Nanobody design against a DUF3006 domain protein from Shouchella

A glutamate on one of the target's strands, within reach of two nanobody loops at once, is the most distinctive residue of this site. The target is a DUF3006 domain-containing protein from Shouchella, possibly just one domain of it. Every structure and binding outcome here is a computational prediction, not a measurement.

Target sequence: MMRFKAVVDRIEEDIATITIKDSDTEYEIRKSELPEGSQEGHWLLVEISDGIVKGIEKDLQETEAAKMRIQEKRAKLNTGNKSKFKK

Starting nanobody, numbered sequentially along the chain: QVQLVESGGGLVQAGGSLRLSCTASGRSISKYAVAWFRQAPGKERDRVSAISPSGDSTWYHDSVKGRFTISRDNAKNTVYLQMNSLKPEDTAVYYCAAGQINPDSDNSNALYWGQGTQVTVSS

Backbone model:
């Protein structure tokens, strides 16, 4: 029984696609199997055995870390863009 | 999306054999576990057999063990159910299903279903 970090890549109708961190590996699960309130871009801890997803939990820490990385990149780009385009 | 199409059903006398096929389109079936279900009129849909994505694990309902064999052929994107020594009790619509199906559990979490193929076993 292995635990992996995964991100909700997309949700289409009743099917969510999740992607394993640092991998091209995807799994399809029913949207109803996602923890309540899960959205695209949210991170999960998933338990996988024999190619089957057995358990899914929210990874709130990784979700917040991902949000912080995006905010830091946007702050750097906005500062650089202002300097570059003032002239 | 995956579309599943069953074929190979029909009318057969008791003691006869049929081979059902479940062919996938849209995506490779090799990434999914596949199960066969059957439903007789007025009854709940029951899991008959299942095969893991790798093919290394199989499961059979006790009522078909020793008579039915599930297999997969990745080159044809197809999963088979070989049904031997058929009995009138095997009469049902047979469905294939793919997804996150646990072969050793009653809990089926199938994502994709075929439309079904009729199997009728006469005495």
């Amino acid at each position: 029984m292995m635990r992996f970090k995964a991100v909700v890549d997309r949700i289409e109708e009743d099917i969510a696609t999740i992607t394993i961190k640092d991998s091209d590996t995807e799994y399809e699960i029913r949207k109803s199997e996602l923890p309540e309130g899960s959205q695209e871009g949210h991170w999960l801890l998933v338990e996988i055995s024999d190619g089957i997803v057995k358990g899914i939990e929210k990874d709130l820490q990784e979700t917040e870390a991902a949000k912080m990385r995006i905010q830091e990149k946007r702050a750097k780009l906005n500062t650089g863009n202002k300097s570059k385009f003032k002239k | 999306q995956v579309q599943l199409v069953e074929s190979g059903g029909g009318l057969v006398q008791a003691g006869g054999s049929l081979r059902l096929s479940c062919t996938a389109s849209g995506r490779s079936i090799s990434k999914y576990a596949v199960a066969w279900f059957r439903q007789a009129p007025g009854k709940e849909r029951d899991r008959v057999s299942a095969i893991s994505p790798s093919g290394d694990s199989t499961w059979y309902h006790d009522s078909v063990k020793g008579r039915f064999t599930i297999s997969r052929d990745n080159a044809k994107n197809t999963v088979y159910l070989q049904m031997n020594s058929l009995k009138p009790e095997d009469t049902a619509v047979y469905y294939c299903a793919a997804g996150q199906i646990n072969p050793d559990s009653d809990n089926s979490n199938a994502l994709y279903w075929g439309q079904g193929t009729q199997v009728t076993v006469s005495s």

That glutamate is target Glu28. It forms a salt bridge with binder Arg27 and hydrogen bonds with Tyr32 and Tyr112, while binder Gln100 bonds to its backbone. Binder Leu111 rests against it and the neighboring target Ile29 and Arg30. Each step mutates the current lead, the best design so far, and is compared with it.

Step 1 is I101L+L111Y, and its predicted effect on binding is detrimental. Both positions are in CDR3, where Ile101 grazes target Ile52 and Leu111 covers target Glu28, Ile29 and Arg30. The variant has no reliable pose. Tyrosine may be too bulky here, though the two mutations cannot be separated.

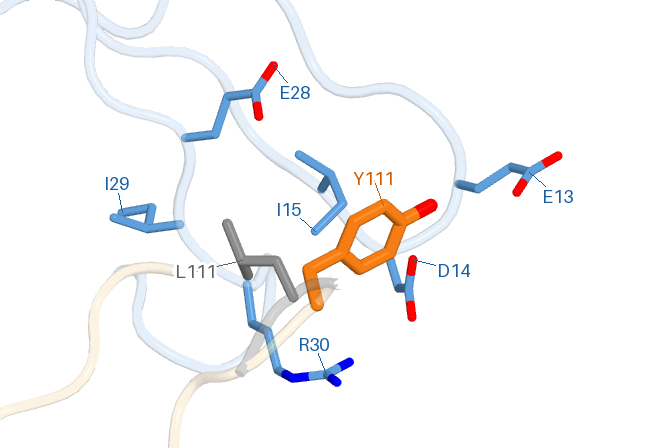
L111Y near target Ile15, Glu28, Ile29 and Arg30, with the old side chain gray, the new one orange and target residues blue. The close-ups each come from a single predicted structure, whose polar contacts are dashed; the discussion ignores those that don't recur across predictions.

Step 2, I101V+L111I, classifies as affinity-enhancing in the prediction. Val101 packs against target Ile29, and Ile111 trades target Glu28 for Ile15 while keeping Ile29 and Arg30. Binder Gln100 also gains a backbone-to-backbone hydrogen bond with target Val53. The β-branched side chains plausibly suit these nonpolar strand residues, and the pair becomes the current lead.

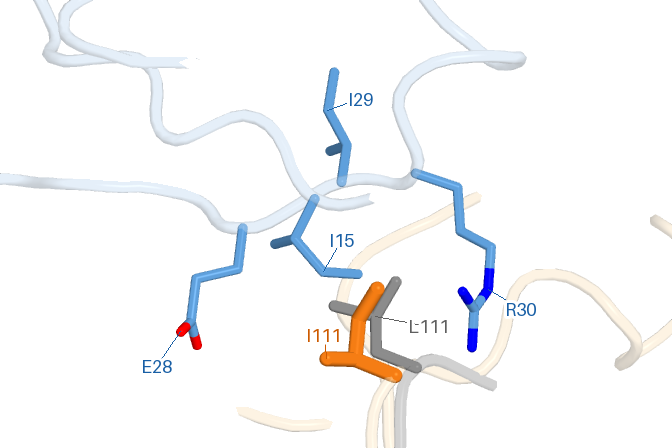
L111I with target Ile15, Glu28, Ile29 and Arg30.

Step 3 grafts V101M onto the current lead and improves its predicted grip. Valine meets only target Ile29, whereas methionine also reaches Glu33, Val53 and Ile56. Its long, flexible side chain appears to fill a largely hydrophobic patch that valine cannot span. The gain belongs to this single mutation, which is kept.

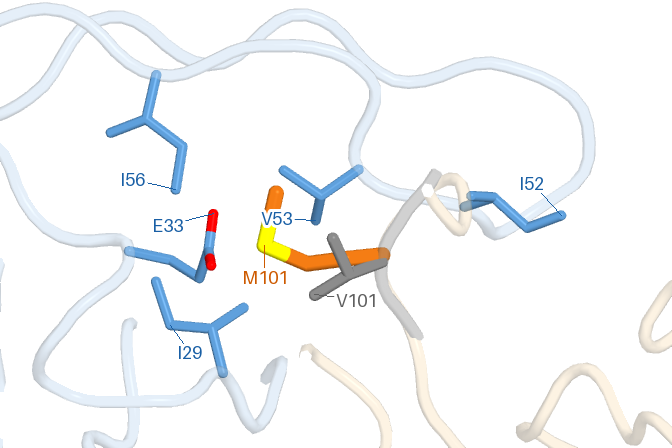
V101M with target Ile29, Glu33, Ile52, Val53 and Ile56.

With S52H+N102E in step 4, computed binding improves over the current lead. In CDR2, Ser52 hydrogen-bonds to target Asp50, while its histidine replacement lies against target Ile52. In CDR3, Asn102 offers a backbone bond to target Val53, while Glu102 forms a salt bridge with target Lys54. Either the ring packing or the charge pairing could account for the gain, and both carry forward.

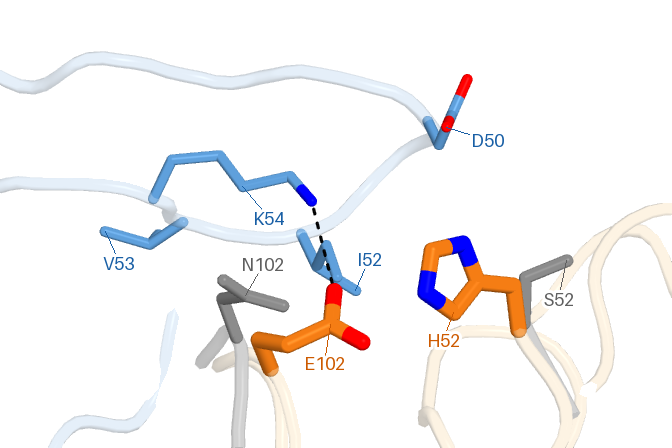
N102E and S52H with target Asp50, Ile52, Val53 and Lys54.

The bottom line on step 5, S108G+I111N, is much poorer predicted binding. Binder Ser108 only brushes target Arg30 and Glu33, but Ile111 sits against Ile15, Glu28, Ile29 and Arg30. No dependable pose emerges. A polar amide on that nonpolar surface is the likelier cause, although glycine may also loosen the loop.

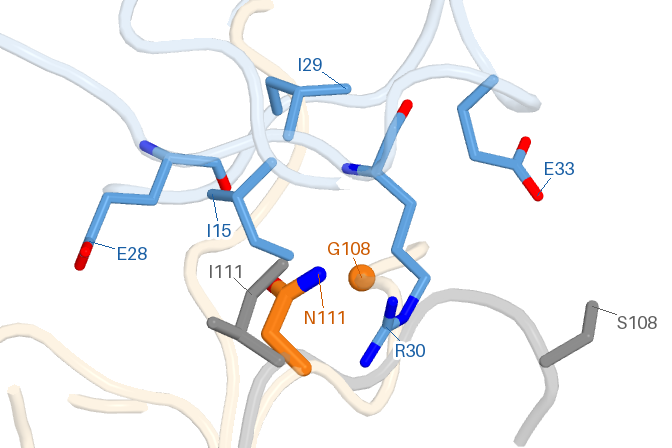
I111N and S108G laid onto the earlier design's pose, with target Ile15, Ile29, Arg30 and Glu33.

In step 6, Y32R+A110Q+I111T has a strongly detrimental effect on modelled binding. The variant cannot be placed with confidence. It removes the CDR1 tyrosine that bonds to target Glu28, enlarges the residue whose backbone bonds to target Arg30, and makes position 111 smaller and more polar. Any of these could contribute.

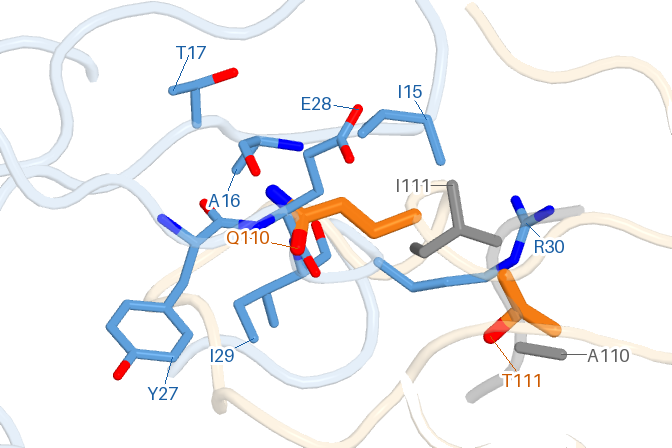
I111T and A110Q laid onto the earlier design's pose, with target Ile15, Glu28, Ile29 and Arg30.

Step 7, K31L+A110S, is predicted to be sharply affinity-reducing. Binder Lys31 in CDR1 only skims target Glu26, Glu28 and Gly51, and Ala110 binds target Arg30 through its backbone, so the contacts do not explain why the pose becomes uncertain. Losing a positive charge near the glutamates is one possibility.

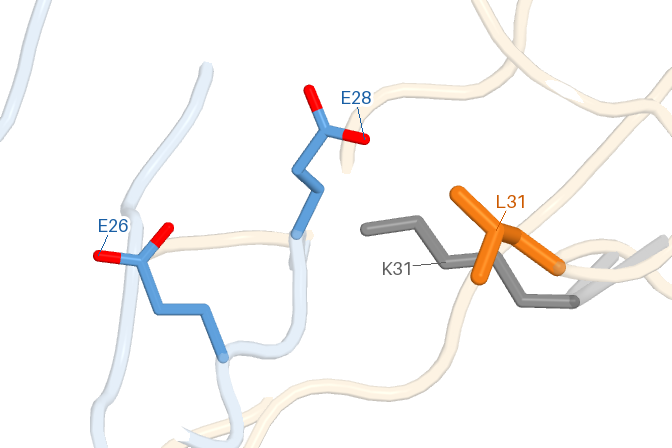
K31L laid onto the earlier design's pose, with target Glu26 and Glu28.

Adding P53I+Q100I+Y112R in step 8 greatly loosens the predicted grip. In the current lead, Pro53 rests on target Ile52, Gln100 lies against target Tyr27 and bonds to the backbones of Glu28 and Val53, and Tyr112 bonds to target Glu28. The variant has no credible pose. Isoleucine lacks glutamine's hydrogen-bonding amide, but the blame cannot be narrowed to one mutation.

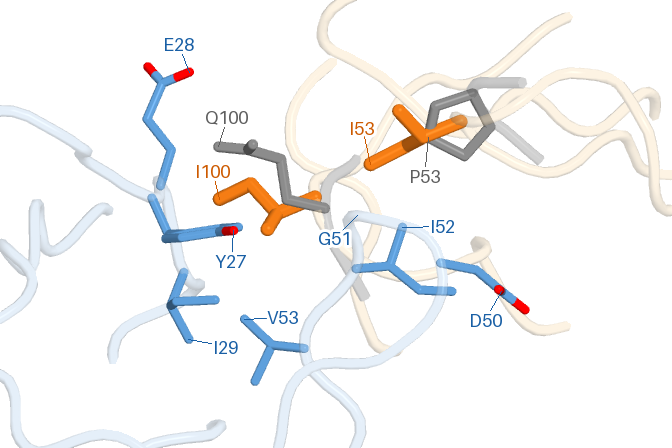
Q100I and P53I laid onto the earlier design's pose, with target Tyr27, Glu28, Ile52 and Val53.

Under Q100Y+E102A+A110W in step 9, computed binding deteriorates steeply. The binder loses the Gln100 amide and the acid that pairs with target Lys54, and gains a large ring beside target Arg30. Crowding and lost polar contacts are both plausible, but no trustworthy pose is available to tell them apart.

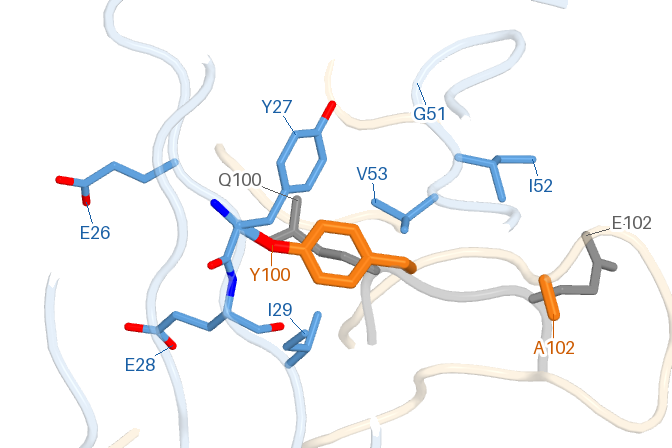
Q100Y and E102A with target Tyr27, Glu28, Ile52 and Val53.

Step 10, A110D+Y112R, comes down to far poorer predicted binding. On charge alone, aspartate might suit target Arg30 and arginine target Glu28, yet the variant finds no convincing pose. Tyr112 both packs against Glu28 and hydrogen-bonds to it, a fit that a flexible arginine may not reproduce.

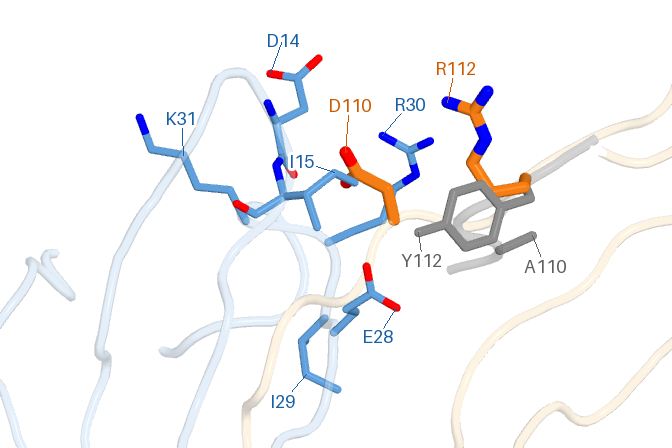
A110D and Y112R laid onto the earlier design's pose, with target Ile15, Glu28 and Arg30.

The predicted effect of E102A+I111Y in step 11 is severely detrimental. Alanine cannot pair with target Lys54, and tyrosine replaces the compact isoleucine on target Ile15 and Ile29. As in step 1, a design with Tyr111 has no reliable pose, which suggests limited room there.

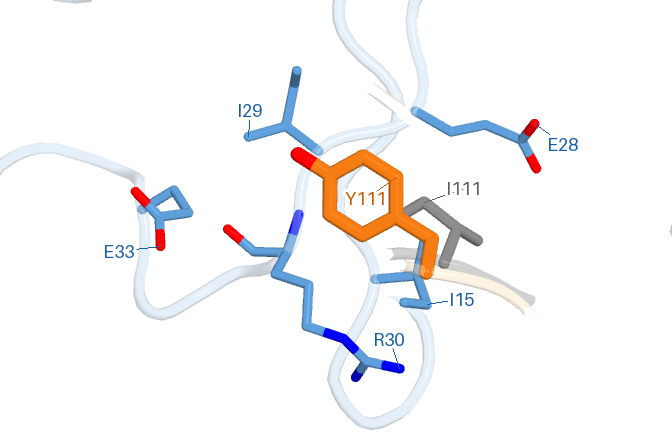
I111Y laid onto the earlier design's pose, with target Ile15, Glu28, Ile29 and Arg30.

Step 12, A33V+I111R, ranks as strongly affinity-reducing in the model. Binder Ala33 in CDR1 has only slight contact with target Ile52, while Arg111 would bring a positive charge onto nonpolar residues and close to target Arg30. That mismatch may be why the pose is unresolved, though valine could contribute.

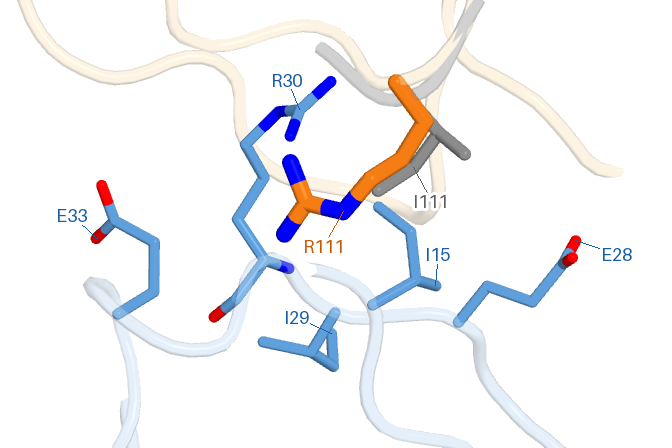
I111R laid onto the earlier design's pose, with target Ile15, Glu28, Ile29 and Arg30.

Introducing H52N+A110S+I111M in step 13 loosens the predicted grip considerably, leaving no dependable pose. The binder gives up the histidine ring on target Ile52, adds a hydroxyl near target Arg30, and makes position 111 unbranched. Methionine is still hydrophobic, so shape may matter at 111, but A110S also appears in step 7 and is equally suspect.

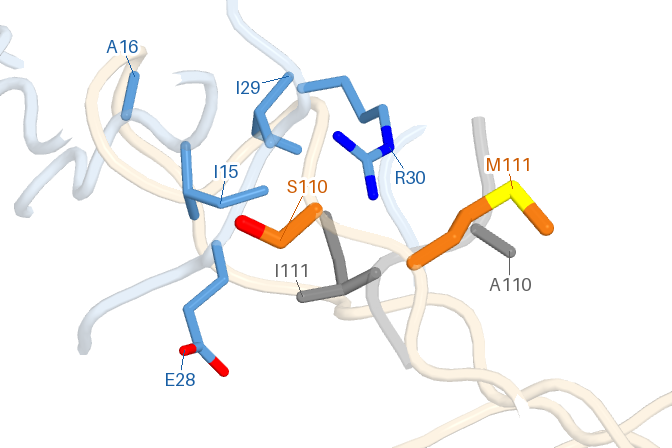
I111M and A110S laid onto the earlier design's pose, with target Ile15, Ile29 and Arg30.

With K31R+S108K+A110M in step 14, predicted binding improves. Arg31 hydrogen-bonds to the backbone of target Glu26, which lysine only skims. Lys108, like serine, stays at the fringe of target Arg30 and Glu33, and Met110 keeps the backbone bond to Arg30, so that position can accept a larger side chain. The arginine bond is the clearest change, though its contribution is not isolated. All three enter the current lead.

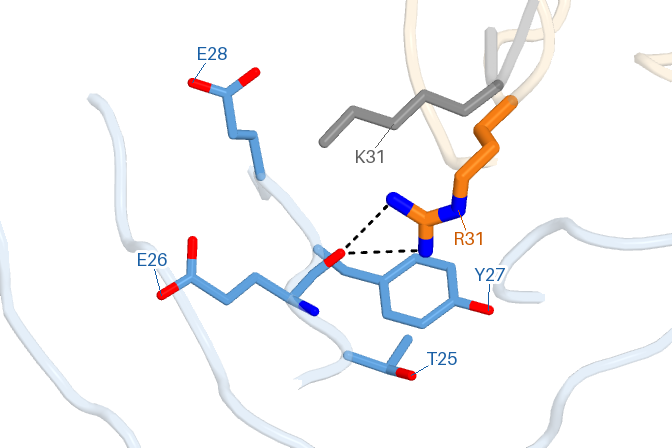
K31R with target Thr25, Glu26, Tyr27 and Glu28.

For step 15, S54R+E102D+I111L, the upshot is poorer predicted binding. In CDR2, Ser54 hydrogen-bonds to target Asp50, but arginine finds no stable partner. Binder His52 also loses its packing on Asp50, and binder Asp56 comes close to that like charge. The shorter Asp102 keeps the salt bridge to target Lys54 but loses Ile52. Leu111 trades target Ile29 for Glu28 and lacks isoleucine's backbone bond to Arg30. These small losses probably add up.

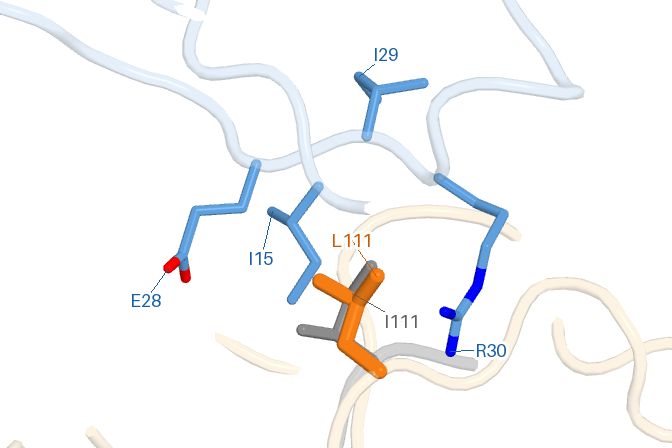
I111L with target Ile15, Glu28, Ile29 and Arg30.

In step 16, R31K+Q100Y has a heavily detrimental effect on computed binding. Lys31 gives up the bond to the target Glu26 backbone and merely brushes Gly51. Tyr100 keeps target Tyr27 and the backbone pairing with Val53, but packs against Glu28 instead of bonding to its backbone. Binder Tyr32 loses its bond to Glu28, and His52 and Glu102 lose packing on target Asp50 and Ile52, respectively. Since earlier leads tolerate Lys31, the ring at 100 is the likelier source of this wider disruption.

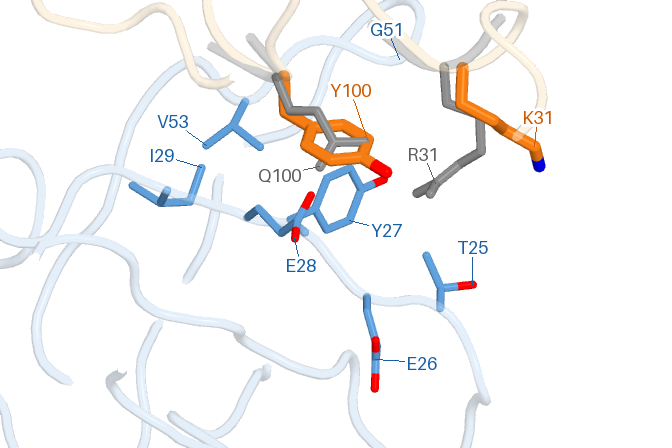
Q100Y and R31K with target Glu26, Tyr27, Glu28, Gly51 and Val53.

Step 17, A33E+K108R, is predicted to be strongly affinity-reducing. Binder Ala33 lightly touches target Ile52, and Lys108 lightly touches target Arg30 and Glu33, so the contacts say little about why no credible pose remains. Position 33 may be too confined for a charged side chain.

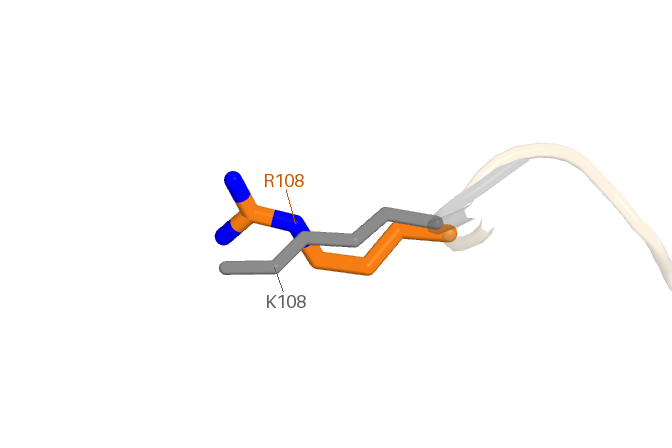
K108R laid onto the earlier design's pose, with no target residue close enough to be drawn.

The best design overall is the one from step 14, which differs from the start by K31R+S52H+I101M+N102E+S108K+A110M+L111I. It has a confidently modelled interface and is predicted to bind far better than the starting nanobody.

Final sequence: QVQLVESGGGLVQAGGSLRLSCTASGRSISRYAVAWFRQAPGKERDRVSAIHPSGDSTWYHDSVKGRFTISRDNAKNTVYLQMNSLKPEDTAVYYCAAGQMEPDSDNKNMIYWGQGTQVTVSS

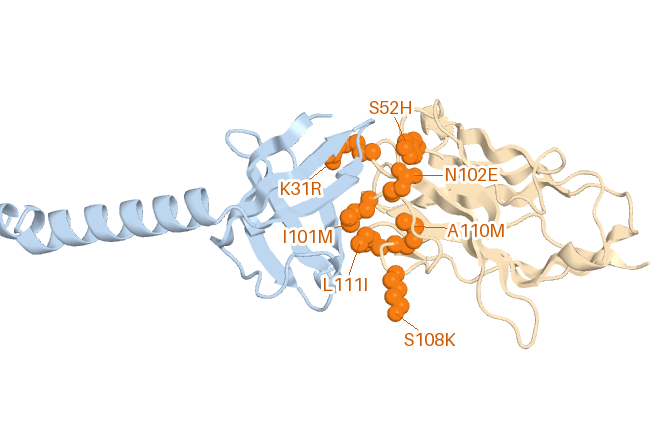
The whole final complex, with the target pale blue, the binder pale orange and side chains that differ from the start as orange spheres.

The predictions favor a binder that surrounds target Glu28 with polar partners and covers the nearby hydrophobic residues closely. Arg27, Tyr32 and Tyr112 engage that glutamate, Gln100 bonds to the target backbone at Glu28 and Val53, and Arg31 reaches the backbone of Glu26. Position 101 does best with a long, flexible hydrophobe, methionine, spanning target Ile29, Val53 and Ile56, which is the only gain traced to a single mutation. Position 111 favors a compact, branched isoleucine on target Ile15, Ile29 and Arg30. Glu102 has the charge for target Lys54 and the length to pack on Ile52, while His52, Pro53 and Ser54 cover target Asp50 through Ile52. Position 110 works through its backbone and accepts alanine or methionine.

The predictions disfavor polar, charged or aromatic residues at 111, replacing Gln100 or the tyrosines at 32 and 112, shortening or removing the acid at 102, and enlarging Ala33. These cautions all come from combined mutations, so each is an inference. Complementary charge alone appears insufficient on this target when it costs an existing hydrogen bond or close packing.